Side-chain changes in a nanobody against a halobacterial HEAT repeat protein

The surface this nanobody covers is a patch of helices and neighbouring loops on a HEAT repeat domain-containing protein from Halobacteria, where hydrophobic side chains lie among charged ones, mostly arginines. Nothing here rests on binding measurements, and every structure and outcome is a computed prediction.

The target sequence is: MSSPRSLFRTVVNKNAPHETRKAAIGELAEIDATTQLRVIVVADGLTGSVRRNALNALGRCRATRELGALVDDASLPTALRERADQLR

The starting nanobody is: QVQLVESGGGMVQPGGSLRLSCAASGFTFSKSFMSWVRRAPGKGPEWVSDIYGAASLTYYADSVKGRFTISRDNAKNTLYLQMNSLKPEDTALYYCVKIGIDDYGGSDSWGQGTQVTVSS

The predicted pose of the binder on its target:
Amino acid sequence: MSSPRSLFRTVVNKNAPHETRKAAIGELAEIDATTQLRVIVVADGLTGSVRRNALNALGRCRATRELGALVDDASLPTALRERADQLR
Amino acid sequence: QVQLVESGGGMVQPGGSLRLSCAASGFTFSKSFMSWVRRAPGKGPEWVSDIYGAASLTYYADSVKGRFTISRDNAKNTLYLQMNSLKPEDTALYYCVKIGIDDYGGSDSWGQGTQVTVSS
């Protein structure tokens, strides 16, 4: 099985195929790696699709505490904050 | 322009400690993903430790777990590596690395390195 670090590195690797990055986000969700997923959501240097996929994955984890923190994060784009609110 | 300047290396006896520093400039340090990588004599690069985001997520190579601690001071734009219980096999040139992500072309940025030598 891939380690949490290995999955995280796959997600942030711009040279990996899009579907590979998305699958790694799904695997992070399967292992309840909510800290890794939140780091991806707040990383404004990643593409919007990766950040949105990680946010949706937090919803699948039912990561209420992390989603609440994202709703309150004034540094996030409004669209991501609204989505976090929808998912909590 | 990304600049990474390592310091704090030196010669130390086995069991000793050193703290490496990396002064960063030319990018938003607090949002960056950072790493320490080392290169022992005659060997290729070996990953040591990562720190992501505001220091909430860290990873260590098995060979250094429990002995090394990565940290960052975002107010000072500085990355640190506290190295305790040093062994001769820790002898290497230690590099500060900014991990490349989507907005920066995906290429890592490396400092010049600082030498750590552990010997009797």

The target's helices present Phe8, Val12 and Val39, along with Arg5, Arg9, Arg21 and Gln36. The nanobody meets most of these with its framework and its first two binding loops, CDR1 and CDR2. The target's loops supply Lys14 and the stretch from Ala43 to Thr47, where much of CDR3 rests. All mutations are in the binder, and each variant is made from and compared with the current lead, initially the starting nanobody.

The first variant is Asp50→Gln + Tyr52→Asp + Leu57→Asp, all in CDR2. Asp50 forms a salt bridge with target Arg5, Tyr52 lies against target Phe8, and Leu57 touches target Phe8, Gln36 and Val39. The predicted loss is large, and no reliable binding arrangement emerges. Removing a charge pair while bringing carboxylates to a hydrophobic patch is probably costly, though the effects cannot be separated.

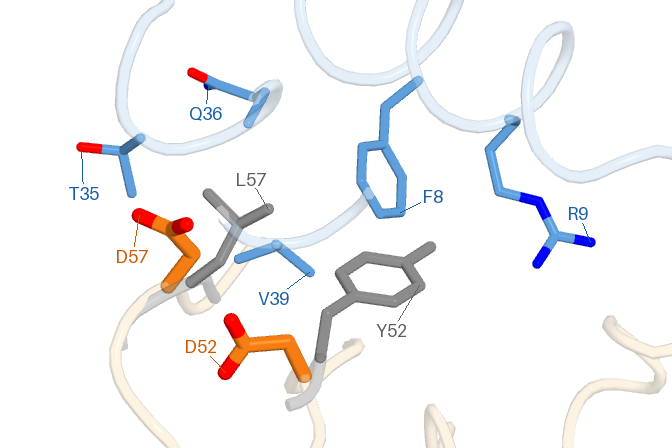
Leu57→Asp and Tyr52→Asp are overlaid on the earlier pose, with old side chains gray, new ones orange, and target residues including Phe8, Gln36 and Val39 blue. Dashes in these pictures mark polar contacts in a single prediction; the text follows the consensus of the predictions, so the two can differ.

Leu57→Ser + Asp102→Thr changes the same leucine and a CDR3 aspartate that pairs with target Arg21, contacts Leu46 and Thr47, and hydrogen-bonds to the Thr47 backbone. This is predicted to be very damaging. The nanobody shifts, with Ser57 only grazing target Thr35 and Arg38, and Thr102 bonding to the backbone of target Gly45. Binder Asp103 takes over Arg21, apparently without making up for the lost packing.

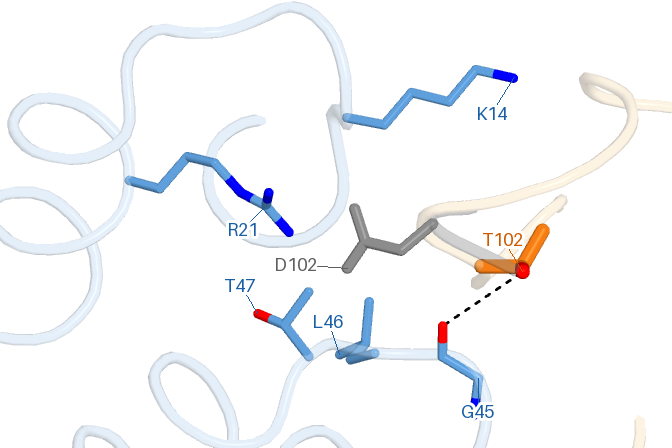
Asp102→Thr is shown with target Arg21, Gly45, Leu46 and Thr47.

Next comes Phe33→Trp + Tyr59→Gln. Phe33 in CDR1 nestles among target Phe8, Val12, Val39 and Ala43, while Tyr59 in CDR2 rests on target Arg5 and hydrogen-bonds to Gln36. A large predicted loss follows, with no dependable placement of the nanobody. Tryptophan may be too bulky for its site, and glutamine lacks the tyrosine's broad face.

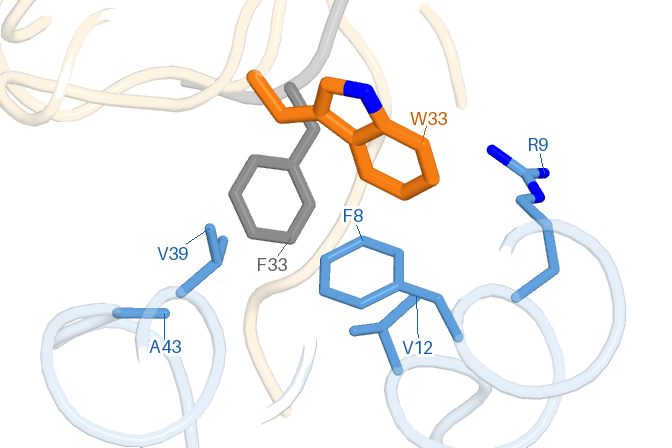
Phe33→Trp appears among target Phe8, Val12, Val39 and Ala43.

Tyr59→Leu changes only the residue spanning target Arg5 and Gln36. It is predicted to be strongly damaging. Leucine still touches Arg5 but cannot hydrogen-bond to Gln36, and packing loosens elsewhere, including that of binder Leu57 on target Phe8. The tyrosine's ring and hydroxyl together seem to steady the surrounding interface.

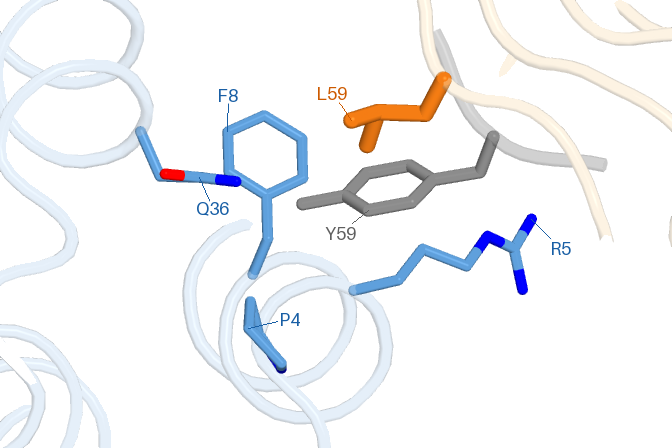
Tyr59→Leu is drawn beside target Pro4, Arg5, Phe8 and Gln36.

Phe33→Tyr + Ser56→Leu + Tyr104→Ser adds a hydroxyl to the ring in the hydrophobic patch. Ser56 only brushes target Val39, and Tyr104 has no stable contact. The result is a heavy predicted loss. Tyr33 keeps only target Phe8, Leu56 remains marginal, and Ser104 finds no partner. A hydroxyl may be hard to bury here, although the other mutations could contribute.

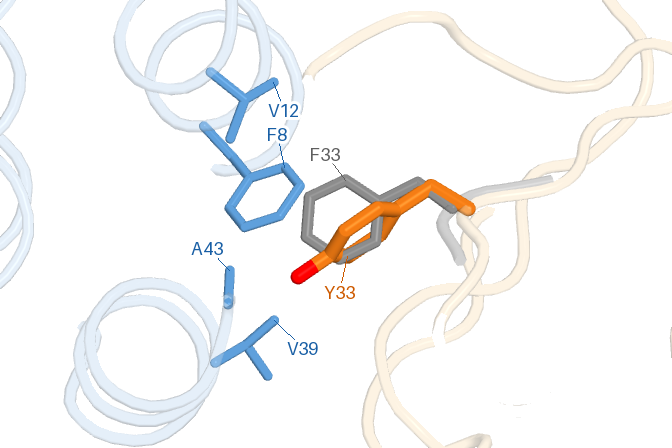
Phe33→Tyr is shown against target Phe8, Val12, Val39 and Ala43.

Tyr52→Pro replaces the CDR2 ring that lies on target Phe8. This alone is predicted to be severely damaging, and the complex has no convincing modelled arrangement. Proline removes the aromatic contact and restricts the backbone, so either lost packing or a distorted loop could be responsible.

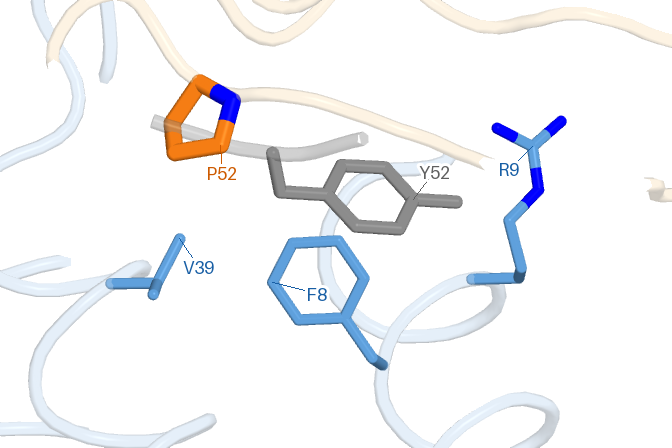
Tyr52→Pro appears with target Phe8, Arg9 and Val39.

In Ser32→Ala + Ile101→Val + Tyr104→Lys, only Ile101 starts with steady contacts, on target Gly45 and Leu46. The predicted loss is large. Val101 touches target Val12 instead, and binder Asp103 loses its backbone hydrogen bond to Gly45, while Ala32 and Lys104 make no lasting contact. Isoleucine's extra carbon may help seat CDR3, and a lysine may be unwelcome near this basic surface.

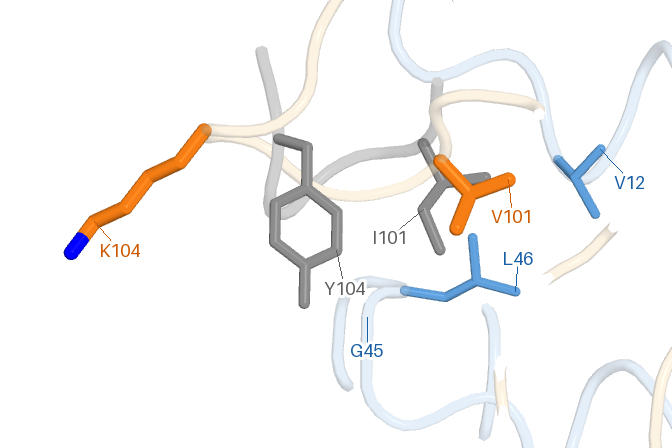
Ile101→Val and Tyr104→Lys are drawn with target Val12, Gly45 and Leu46.

Tyr52→Asn + Leu57→His + Asp102→Ile alters two neighbours of target Phe8 and the partner of target Arg21. It is predicted to be highly damaging, leaving no trustworthy pose. A likely reading is that the chemistry is reversed, with polar groups facing the hydrophobic patch and a hydrocarbon facing a charge.

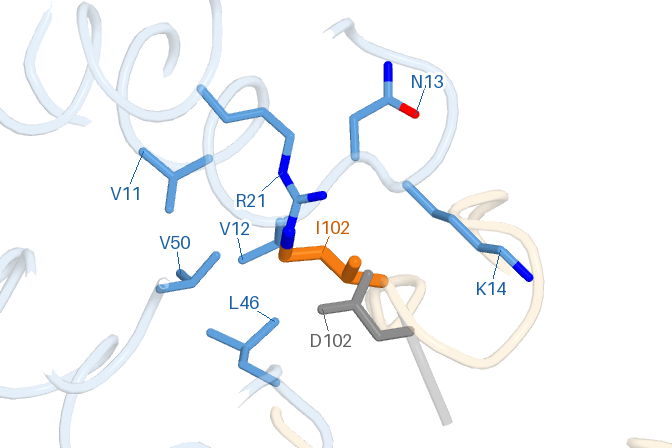
Asp102→Ile is shown with target residues including Val12, Lys14, Arg21 and Leu46.

Lys31→Arg + Ile99→Arg changes a CDR1 lysine paired with target Asp44 and a CDR3 isoleucine resting on target Arg9. The outcome is a predicted loss. Arg31 preserves the salt bridge, whereas Arg99 brings its positive charge close to Arg9. Repulsion is the likelier cause, since isoleucine can lie along an arginine without that penalty.

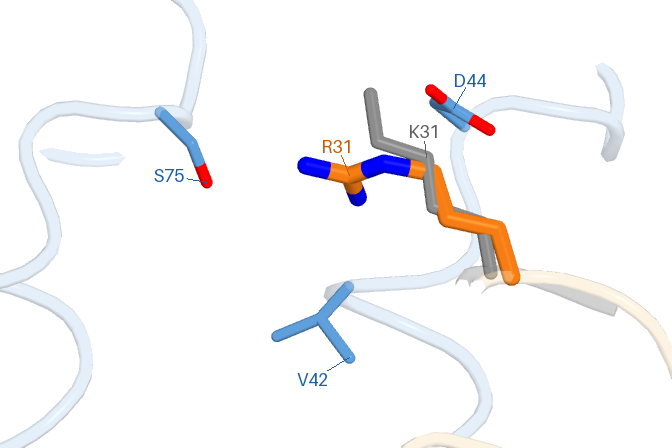
Lys31→Arg appears beside target Val42, Asp44 and Ser75.

Lys31→Ala + Asp103→Ser + Gly105→Gln again changes the partner of target Asp44. Asp103 bonds backbone to backbone with target Gly45, and Gly105 skims target Lys14. The combination is predicted to be damaging. Ala31 cannot form the salt bridge, Ser103 leaves Gly45, and Gln105 has no steady partner. These losses seem to outweigh a new salt bridge between binder Asp50 and target Arg9.

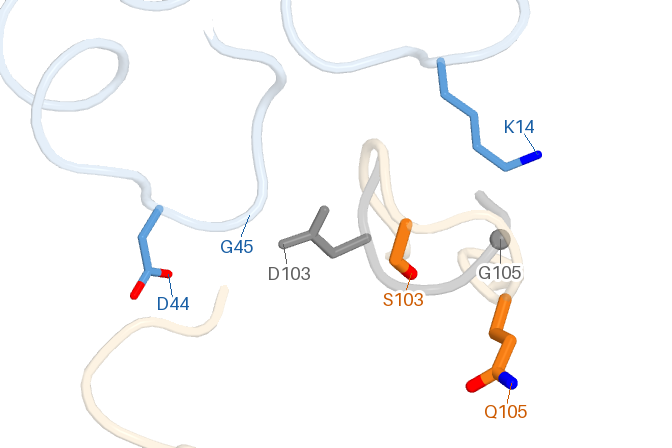
Asp103→Ser and Gly105→Gln are shown with target Lys14, Asp44 and Gly45.

Ser32→Ala + Gly100→Asn involves a serine without steady contact and a CDR3 glycine that lightly touches target Val12. It is predicted to be tolerated, with essentially no change, and the current lead stays. Asn100 grazes target Val12 and Lys14. Binder Ile101 trades target Gly45 and Leu46 for Val12, and Asp103 gains a salt bridge to target Arg21, so gains and losses may cancel.

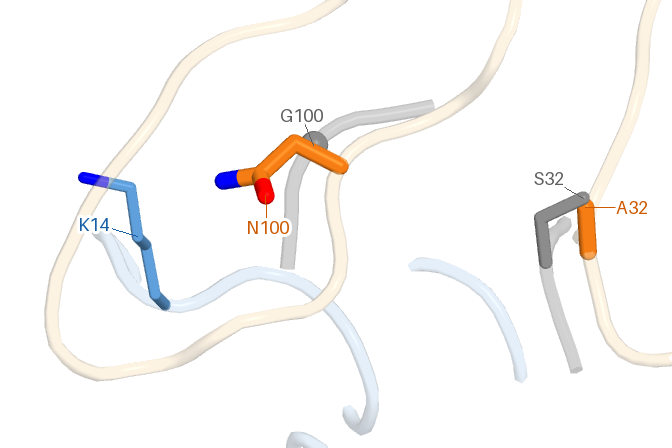
Gly100→Asn and Ser32→Ala are drawn with target Lys14.

Gly100→Ala adds just a methyl group at that position by target Val12. This is predicted to be advantageous, and the variant becomes the current lead. Ala100 itself hardly touches the target, but hydrogen bonds appear between binder Tyr52 and target Arg9, and between the binder's Gly106 backbone and target Lys14. Alanine is less flexible than glycine and may settle CDR3 into a useful shape.

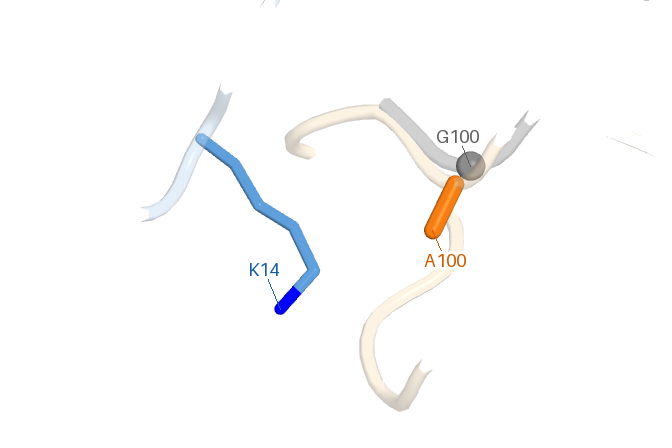
Gly100→Ala is shown near target Lys14.

Ser56→Leu + Asp102→Gly + Ser107→Pro changes two serines with little or no contact, plus the aspartate holding target Arg21, Leu46 and Thr47. A large predicted loss results. Gly102 makes only faint contacts, Leu56 has no steady ones, and Pro107 just reaches target Lys14. Losing the aspartate's salt bridge and hydrogen bond is the simplest explanation, though proline may also reshape the loop.

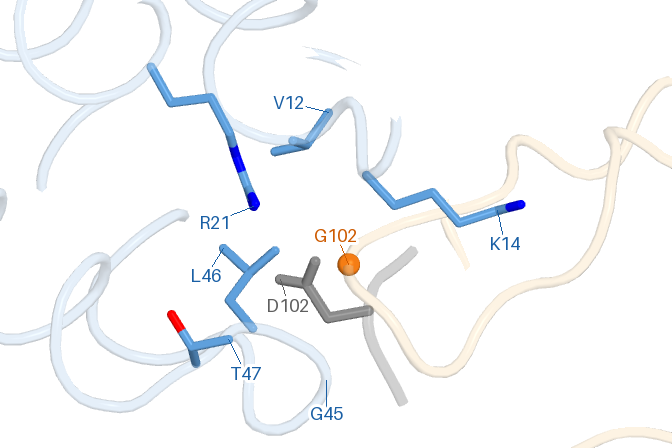
Asp102→Gly appears with target residues including Arg21, Leu46 and Thr47.

Phe29→Ile + Ser56→Gly + Gly106→Glu spans all three loops. Phe29 has no stable contact, Ser56 skims target Thr35 and Val39, and the Gly106 backbone bonds to target Lys14. The result is a predicted gain, and all three mutations join the current lead. Ile29 and Gly56 make no steady contact and Glu106 only brushes Lys14, but binder Tyr104 now lies on target Asp44 and Gly45, hydrogen-bonding to Asp44. Negative charge near Lys14 may help, although the mutated residues' own contacts do not explain the gain.

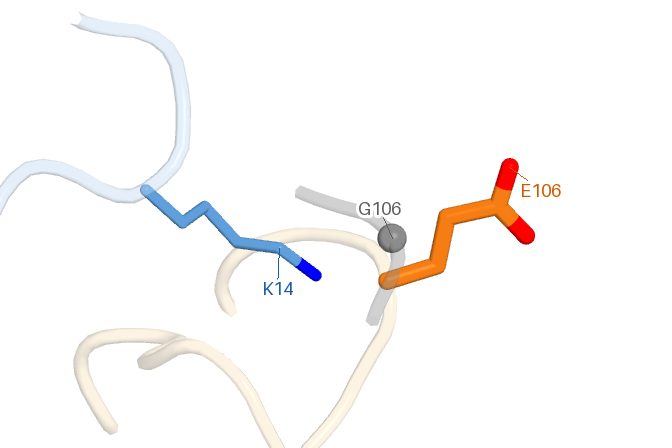
Gly106→Glu is drawn beside target Lys14.

Tyr52→Leu + Leu57→Val puts smaller hydrophobic residues where Tyr52 covers target Phe8 and Arg9, and Leu57 covers target Phe8, Gln36 and Val39. It is predicted to be very damaging. Leu52 retains only Phe8, and Val57 meets target Thr35 and Val39. Hydrophobic character alone appears insufficient without the original reach and shape.

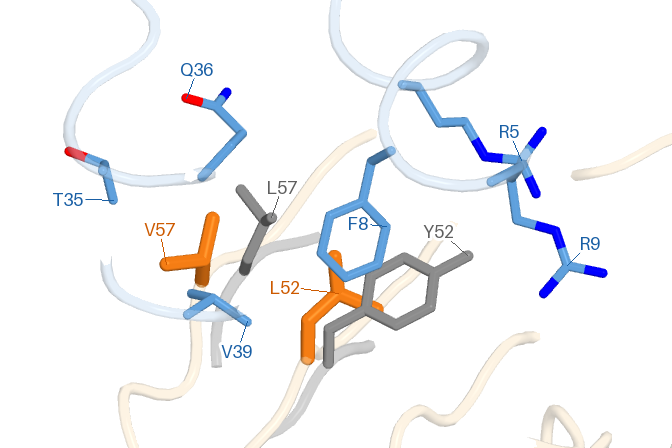
Leu57→Val and Tyr52→Leu are shown with target Phe8, Arg9, Thr35, Gln36 and Val39.

Tyr52→Val + Ile101→Phe + Asp103→Glu changes that tyrosine again, along with two CDR3 residues lying on target Gly45. The predicted loss is severe, and no pose can be assigned with confidence. Valine may leave target Phe8 poorly covered while the larger CDR3 side chains crowd the target's loop.

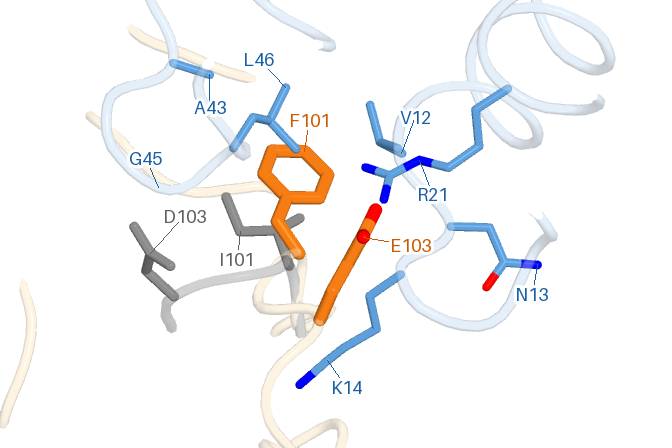
Asp103→Glu and Ile101→Phe are overlaid on the earlier pose near target Val12, Arg21, Gly45 and Leu46.

Tyr59→Asn places a short polar residue where the ring contacts target Arg5 and Gln36. This is predicted to be strongly damaging, with no reliable arrangement of the complex. Since leucine also fares badly here, the position probably needs both a packing surface and a far-reaching hydrogen-bonding group.

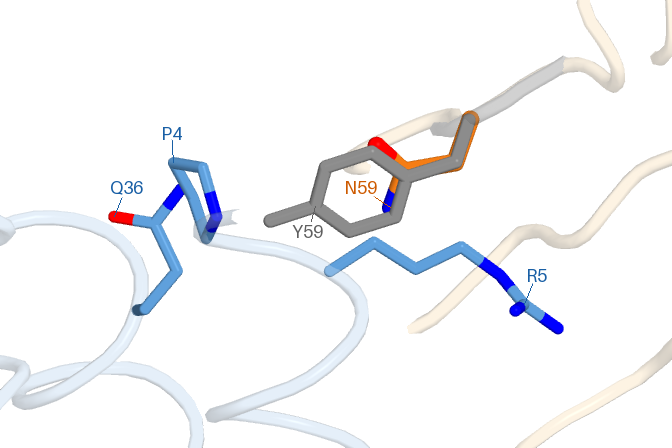
Tyr59→Asn is overlaid on the earlier pose beside target Pro4, Arg5 and Gln36.

Ser32→Ala + Ala55→Leu changes the CDR1 serine that lacks steady contact and a CDR2 alanine that just reaches target Val39. The pair is predicted to be advantageous, and both mutations enter the current lead. Leu55 lies against target Arg38 and Val39, while Ala32 has no stable partner. Wider coverage of the hydrophobic patch is the likely benefit, though neither mutation is tested alone.

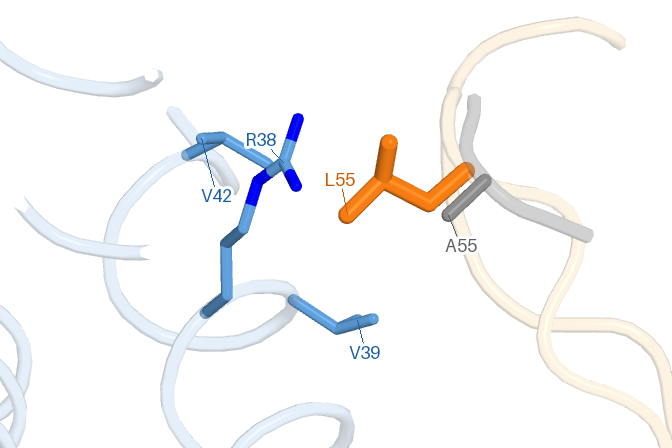
Ala55→Leu appears with target Arg38, Val39 and Val42.

Gly105→Gln changes a CDR3 glycine whose backbone now hydrogen-bonds to target Lys14. It is predicted to be tolerated, leaving the design about level, and is not kept. Gln105 only grazes Lys14, and binder Tyr104 loses target Asp44. The backbone of binder Glu106 takes up the Lys14 bond, which may compensate.

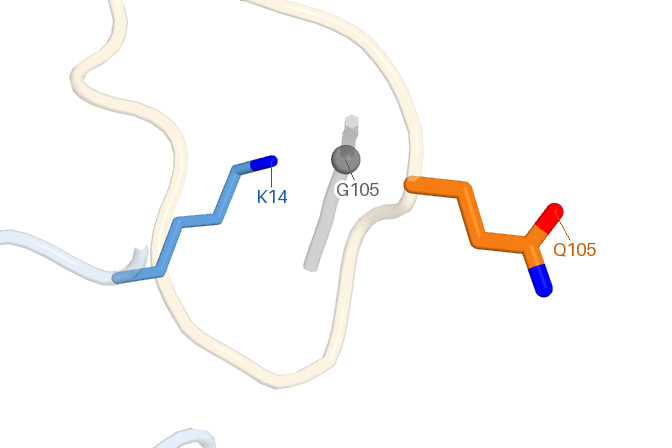
Gly105→Gln is shown near target Lys14, with the old binder overlaid on the new pose.

The best design overall carries Phe29→Ile + Ser32→Ala + Ala55→Leu + Ser56→Gly + Gly100→Ala + Gly106→Glu. It shows a large predicted gain over the start, and its interface is modelled with confidence.

Its sequence is: QVQLVESGGGMVQPGGSLRLSCAASGFTISKAFMSWVRRAPGKGPEWVSDIYGALGLTYYADSVKGRFTISRDNAKNTLYLQMNSLKPEDTALYYCVKIAIDDYGESDSWGQGTQVTVSS

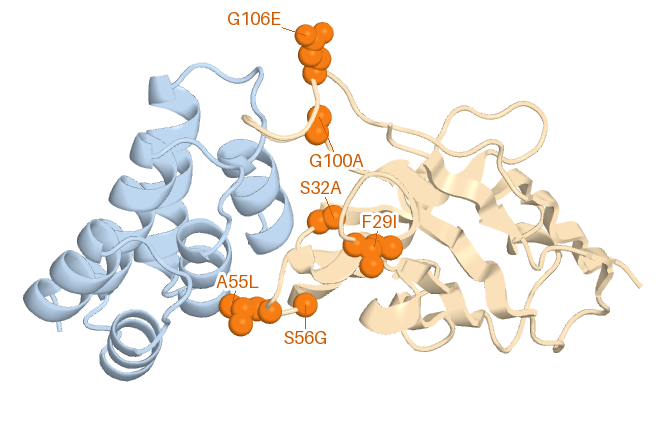
The final complex has the target in pale blue, the binder in pale orange, and side chains that differ from the start as orange spheres.

Against this target, the predictions favor a closely fitted aromatic and hydrophobic core, with binder Phe33, Tyr52 and Leu57 around target Phe8, and Leu55 extending it to target Arg38 and Val39. Target Arg5 is met by binder Trp47, an acidic Asp50 and Tyr59, which also bonds to target Gln36. Along the target's loop, they favor a positive residue at binder position 31 for Asp44, binder Ile101, Asp103 and Tyr104 against Gly45, and binder Asp102 linking Arg21 and Thr47.

The predicted gains come from the margins of the interface, including a small alanine at binder position 100. The predictions argue against resizing the core side chains or making them more polar, replacing Tyr59, removing the carboxylate of Asp102, or placing a positive charge beside target Arg9, though several of these cautions rest on mutations made in combination.